# Changes to a minibinder against YoeB

The target is the putative mRNA interferase YoeB from Pseudomonadota.

Target sequence: MSRDVLFTAAAWGDYTYWQGQDKKTLKRINALIEAARRDPFQGIGKPEPLVGNLSGYWSRRIDDTHRLVYAADDNELTVIACRGHYQ

Starting binder sequence: SFGEQAAEVLAFIKNAPFSVETVRAMKKHTQKRKKALLASGDESKEAKQKIILYSLMLVAYEEKEKALEAEEAQ

The predicted pose of the binder on its target:
Amino acid sequence: MSRDVLFTAAAWGDYTYWQGQDKKTLKRINALIEAARRDPFQGIGKPEPLVGNLSGYWSRRIDDTHRLVYAADDNELTVIACRGHYQ
Amino acid sequence: SFGEQAAEVLAFIKNAPFSVETVRAMKKHTQKRKKALLASGDESKEAKQKIILYSLMLVAYEEKEKALEAEEAQ
Repeated sequence: MSRDVLFTAAAWGDYTYWQGQDKKTLKRINALIEAARRDPFQGIGKPEPLVGNLSGYWSRRIDDTHRLVYAADDNELTVIACRGHYQ
Repeated sequence: SFGEQAAEVLAFIKNAPFSVETVRAMKKHTQKRKKALLASGDESKEAKQKIILYSLMLVAYEEKEKALEAEEAQ
């Protein structure tokens, strides 16, 4: 799989927040991003459609409080958010 | 059905506890997806439904963004 990883400005802000606060959580996020880059629909973190298949957004669990929200096509994995819980 | 799934997506956008920054990111990303689909020339039923959905989502994101900005301005 050769998807590029793209961070939105919001997701980059989330990511740098973790970089300054909690390196264990950052390591988890890195693992989820790599797993999603290789296979957006299966793997660690219980990947689920965020709100149904039509939206194209997916979610994986960082921990009980936080989720990785992303979208993927054949060429890119776009990280939308990696801090907060949207339920 | 498409109508039911679209309604679920719109309700989710309205009610999800996203930051205004995340809403702006989703709006920009959805604009990109809509433009790409229109440029592709795909006239299938599925493509037409996605264009409708993306258009509705963009309206919902704009309303959510305005609501969140009003909260910040307080």

All structures and shifts in binding described here are computed predictions, not measurements.

## Phe12Arg

Phe12Arg, in the binder's helix 1, leaves predicted binding about the same. Phenylalanine lies against the target's Leu50, Val51 and Tyr86, whereas arginine keeps only Val51. New contacts from binder Ile13 and Phe18 to this patch may compensate, although binder Met26 loses target Ile80. The template, meaning the best design so far, remains the starting sequence.

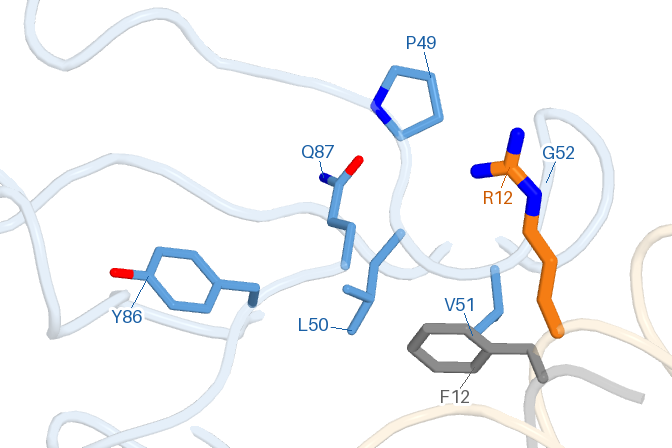
Phe12Arg near target Leu50, Val51 and Tyr86, with the old side chain gray, the new one orange and target residues blue. In every panel, a dashed line is a polar contact in that particular model; the text counts only contacts that most of the models share.

## Phe18Glu

Phe18Glu, in a binder loop, is predicted to impair binding severely. Phenylalanine rests against target Tyr86, and the mutant cannot be placed reliably on the target. Trading an aromatic contact for a charge is a plausible cause.

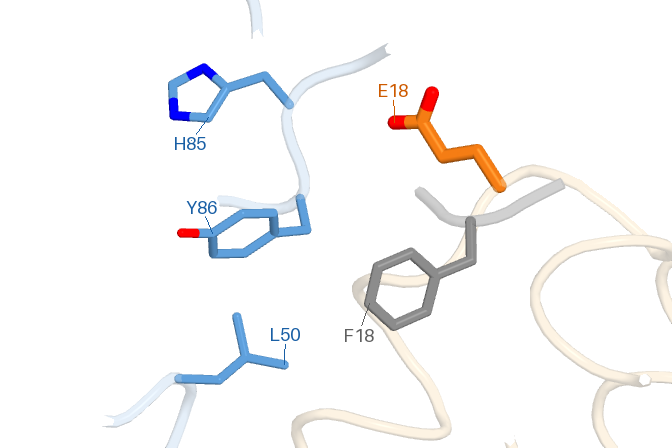
Phe18Glu laid onto the template's pose, beside target Leu50, His85 and Tyr86.

## Leu53Lys

With Leu53Lys in helix 3, the modelled interaction gets much weaker. The binder's leucine meets target Leu54, a nonpolar pairing that probably suits a charged side chain poorly. The mutant's position on the target is uncertain.

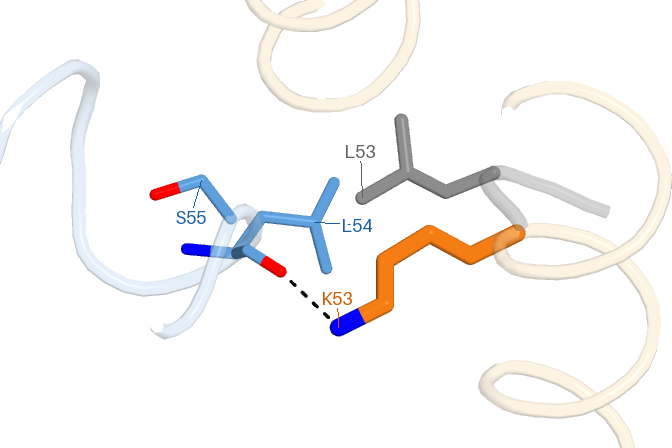
Leu53Lys with target Leu54 and Ser55.

## Thr22Val

Thr22Val, in helix 2, comes out ahead in the prediction. Threonine only grazes target Ala10, Ile80 and Ala81; valine does likewise and also brushes Tyr86. Replacing a hydroxyl with a methyl preserves the shape and likely suits these mostly nonpolar neighbours. Val22 enters the template.

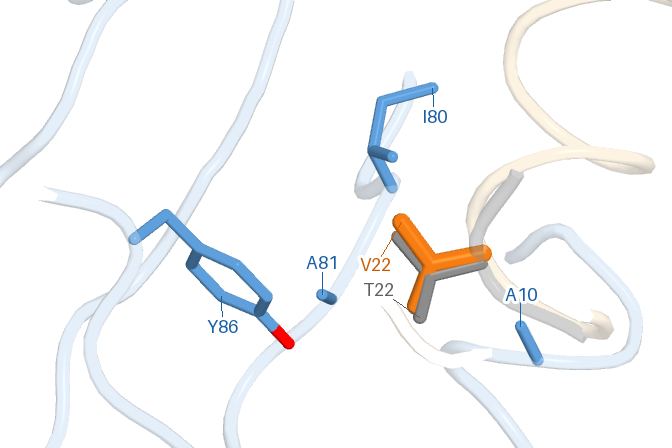
Thr22Val among target Ala10, Ile80, Ala81 and Tyr86.

## Phe12Glu/Met26Leu

The Phe12Glu/Met26Leu mutant underperforms badly in silico. Glu12 keeps target Val51 and hydrogen-bonds to the Gly52 backbone, but gives up Leu50 and Tyr86. In helix 2, Leu26 retains methionine's partners, target Tyr57 and Ile80. Nearby contacts rearrange, with some gains and the loss of binder Val9 against target Ser55. An acid beside a hydrophobic patch may be costly, but neither change is tested alone.

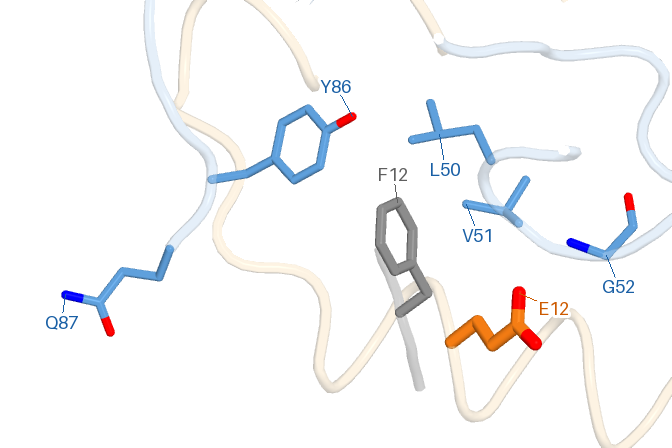
The Phe12Glu change beside target Leu50, Val51, Gly52 and Tyr86.

## Leu53Gln

Leu53Gln is expected to hurt considerably. Glutamine exchanges packing against target Leu54 for a hydrogen bond to its backbone. Together with the lysine mutant, this suggests that binder position 53 needs a hydrophobic side chain.

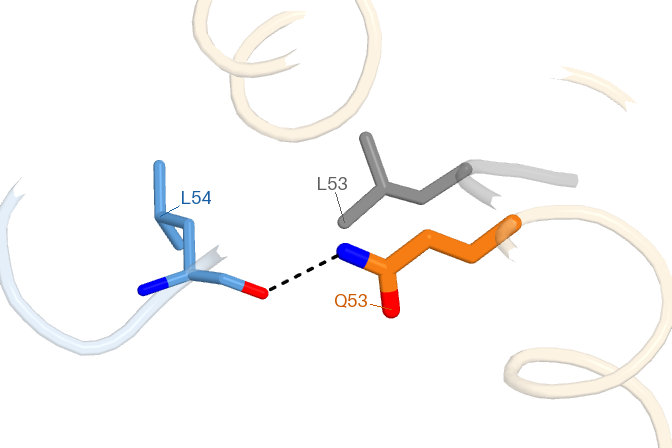
Leu53Gln next to target Leu54.

## Ala25His

Ala25His, in helix 2, falls far behind in the prediction. Alanine sits against target Thr8, and no dependable arrangement of the complex emerges with histidine. There may be room for a methyl group here but not a ring.

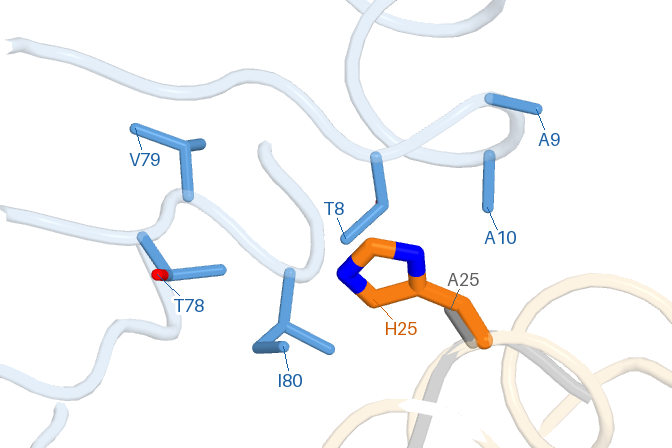
Ala25His overlaid on the template's pose, near target Thr8, Ala10, Thr78 and Ile80.

## Val22Phe

The modelled interaction gets weaker with Val22Phe. Where valine makes only light contact, the ring presses against target Leu50, Val69, Ala81 and Tyr86. Other contacts also appear, but binder Val9, Phe12 and Ala25 lose target Ser55, Tyr86 and Thr8, respectively. The added bulk seems to disturb the surrounding fit.

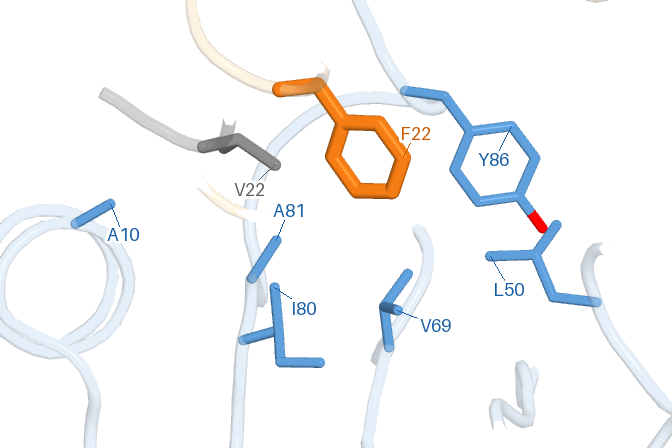
Val22Phe with target Leu50, Val69, Ala81 and Tyr86.

## Glu8Val

Glu8Val, in helix 1, is predicted to impair binding greatly. Glutamate only skims target Val51, yet the mutant has no trustworthy placement on the target. So light a contact does not explain the loss.

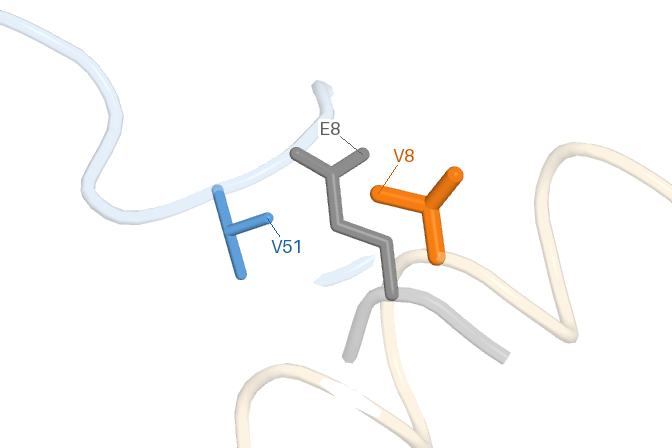
Glu8Val beside target Val51.

## Phe12Tyr

Phe12Tyr comes out far behind in the prediction. Tyrosine keeps target Leu50 and Val51, hydrogen-bonds to the Leu50 backbone and meets Gln87 in place of Tyr86. Arginine also loses Tyr86 with no such penalty, so that loss alone cannot account for the result.

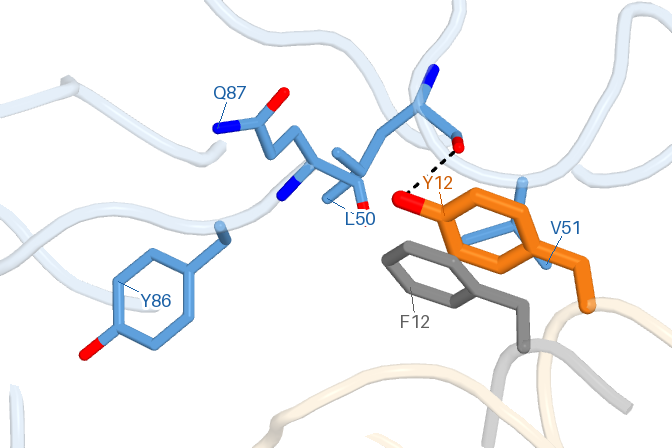
Phe12Tyr with target Leu50, Val51, Tyr86 and Gln87.

## Glu8Ala

Glu8Ala underperforms in silico. Both side chains make only glancing contact with target Val51. As with valine, the contacts leave the preference for glutamate unexplained.

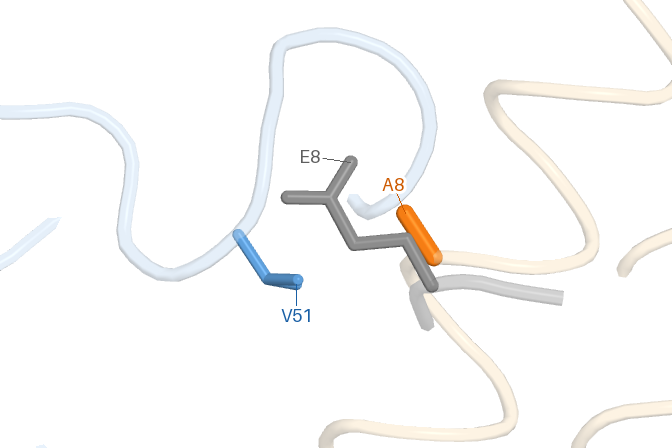
Glu8Ala next to target Val51.

## Lys32Arg/Ala36Lys

Lys32Arg/Ala36Lys, in helix 2, is predicted to improve binding. Arg32 preserves lysine's salt bridge with target Glu76, while Lys36 forms one with target Asp73, where alanine had no consistent partner. The added charge pairing is a plausible reason, though the two changes cannot be separated. Both join Val22 in the template.

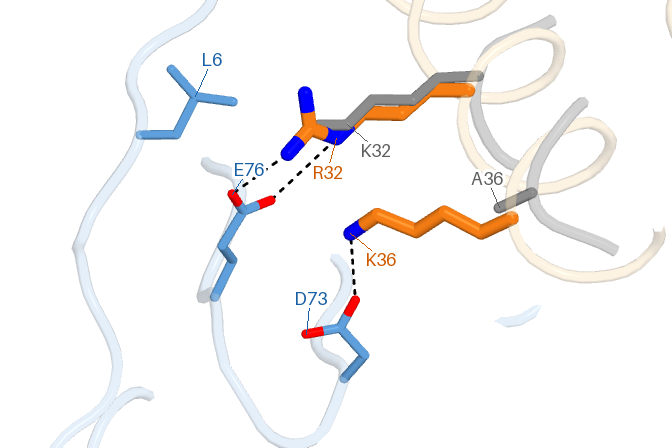
Lys32Arg/Ala36Lys with target Leu6, Asp73 and Glu76.

## Val22Thr

Val22Thr restores the starting residue and is expected to hurt. Threonine still brushes target Ala10, Ile80 and Tyr86, but no longer Ala81. This again suggests that a methyl suits the site better than a hydroxyl, and Val22 stays.

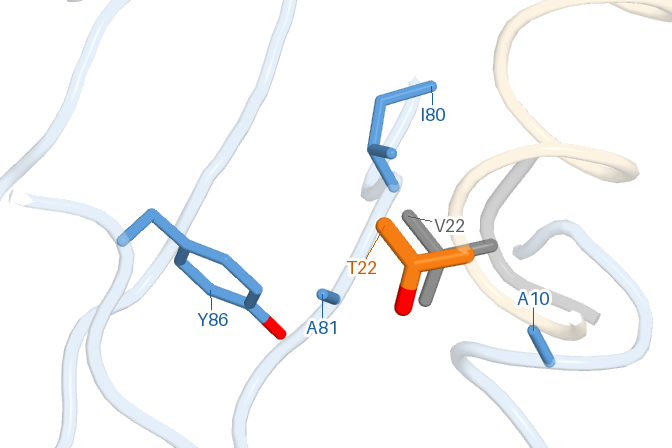
Val22Thr among target Ala10, Ile80, Ala81 and Tyr86.

## His29Trp

With His29Trp in helix 2, the modelled interaction weakens sharply. Histidine hydrogen-bonds to target Tyr57 and nestles against it, Thr78 and Ile80. Tryptophan adds target Gly56 and Ala71 but loses the hydrogen bond and Ile80. Binder Arg33 also loses its bond to the target's Ser55 backbone, and binder Pro17 leaves target Tyr86. The wider ring apparently cannot make up for these interactions.

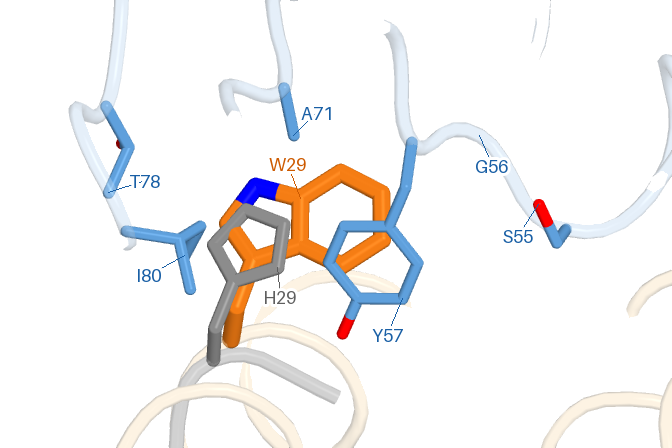
His29Trp with target Gly56, Tyr57, Ala71, Thr78 and Ile80.

## Glu21Leu

Glu21Leu, in helix 2, underperforms by a wide margin in silico. Either residue scarcely reaches target Ala10. Elsewhere, binder Phe12 loses target Tyr86, but the contacts offer little to explain so large a drop.

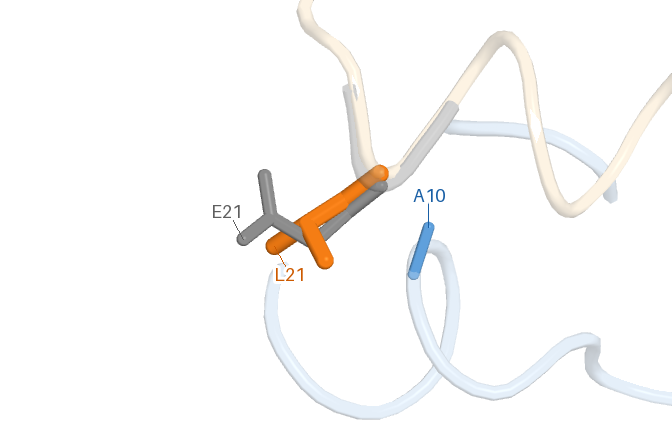
Glu21Leu beside target Ala10.

## Gln5Trp/Thr30Ile

Gln5Trp/Thr30Ile is expected to hurt a great deal. In helix 1, tryptophan extends glutamine's contact with target Leu54 to Val51 and Gly52. In helix 2, isoleucine lies against target Tyr57, threonine's hydrogen-bond partner, and makes a backbone hydrogen bond with it. Binder Val9 shifts from target Ser55 to Val51. Either the bulk at position 5 or the missing hydroxyl at 30 could be responsible.

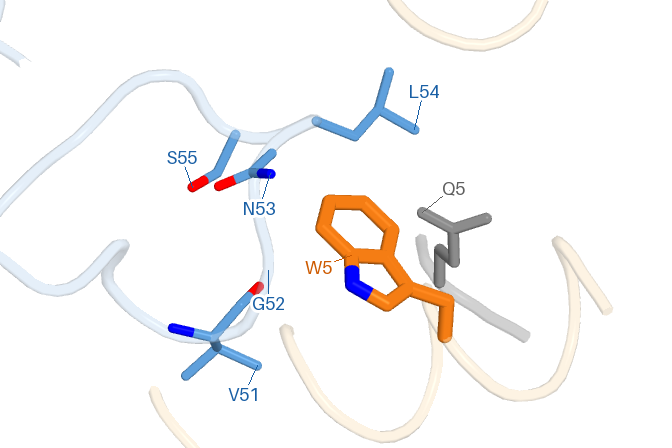
The Gln5Trp change near target Val51, Gly52, Leu54 and Ser55.

## Val9Trp

The prediction puts Val9Trp, in helix 1, far behind the template. Valine touches target Ser55, while tryptophan also spreads over Leu50, Val51 and Tyr57. Binder Met57 gains target Tyr57, and binder Glu8 loses target Val51. Despite its reach, the indole may be too large for the helix to seat well.

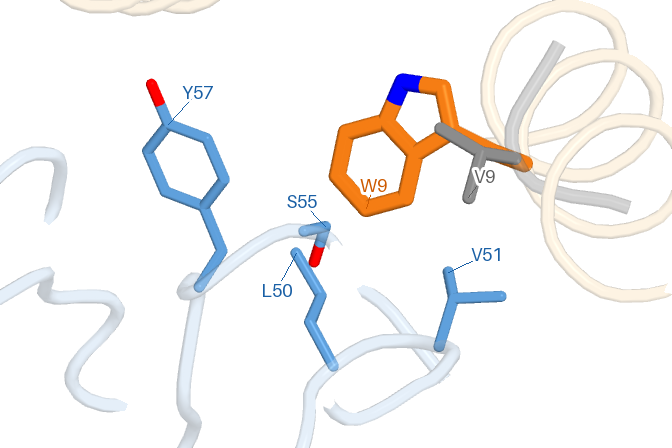
Val9Trp with target Leu50, Val51, Ser55 and Tyr57.

## Gln5Tyr

Gln5Tyr is predicted to impair binding heavily. Tyrosine keeps target Leu54, adds Gly52 and hydrogen-bonds to the backbone of Val51, Leu54 and Ser55. Binder Val9 gains target Val51, but binder Glu8 and Phe12 lose target Val51 and Tyr86, respectively. A large ring here may unsettle helix 1, which would also fit the Trp5 mutant.

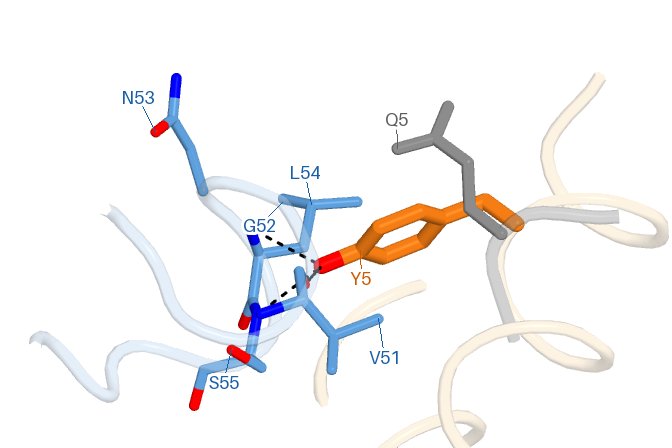
Gln5Tyr near target Val51, Gly52, Leu54 and Ser55.

## Met26Phe

With Met26Phe in helix 2, the modelled interaction gets stronger. Phenylalanine keeps methionine's contacts with target Tyr57 and Ile80 and extends to Leu50 and Val69. Binder Val9 gains target Val51, and binder Met57 gains target Tyr57. The rigid ring probably fills this hydrophobic surface without displacing its neighbours. Phe26 enters the template.

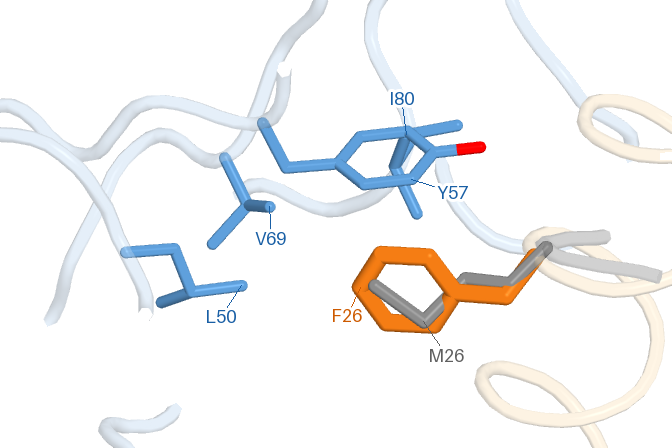
Met26Phe among target Leu50, Tyr57, Val69 and Ile80.

## Thr22Val/Met26Phe/Lys32Arg/Ala36Lys

The best design overall combines these four changes, all in helix 2. It comes out far ahead of the starting binder in the prediction, and its interface is modelled with confidence.

Final binder sequence: SFGEQAAEVLAFIKNAPFSVEVVRAFKKHTQRRKKKLLASGDESKEAKQKIILYSLMLVAYEEKEKALEAEEAQ

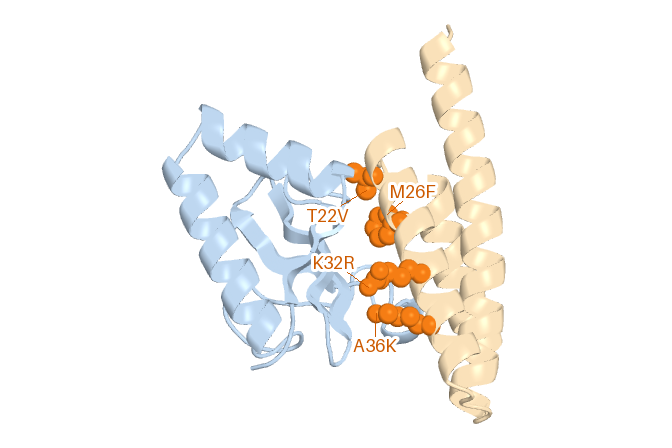
The whole final complex, with the target pale blue, the binder pale orange and side chains that differ from the start as orange spheres.

## What the predictions favor against YoeB

The predictions favor a closely sized, mostly nonpolar face on the binder's helix 2. Phe26 covers target Leu50, Tyr57, Val69 and Ile80, compact Val22 meets target Ala81, and small Ala25 fits against target Thr8. Around this face, the preferred residues are aromatic Phe18 against target Tyr86 and aliphatic Leu53 against target Leu54. Phenylalanine serves at binder position 12, where arginine is tolerated in the starting design but tyrosine fares poorly in a later template.

The favored polar contacts also come from helix 2. Binder His29 and Thr30 hydrogen-bond to target Tyr57, and binder Arg33 to the target's Ser55 backbone. Basic side chains at binder positions 32 and 36, favored as a pair, complement target Glu76 and Asp73.

The predictions argue against large rings at binder positions 5, 9, 22 and 25, tryptophan at 29, an acid at 18 and polar side chains at 53. They also favor keeping the binder's Glu8 and Glu21, for reasons the contacts do not reveal. Added bulk appears to help only where the surrounding interactions survive it.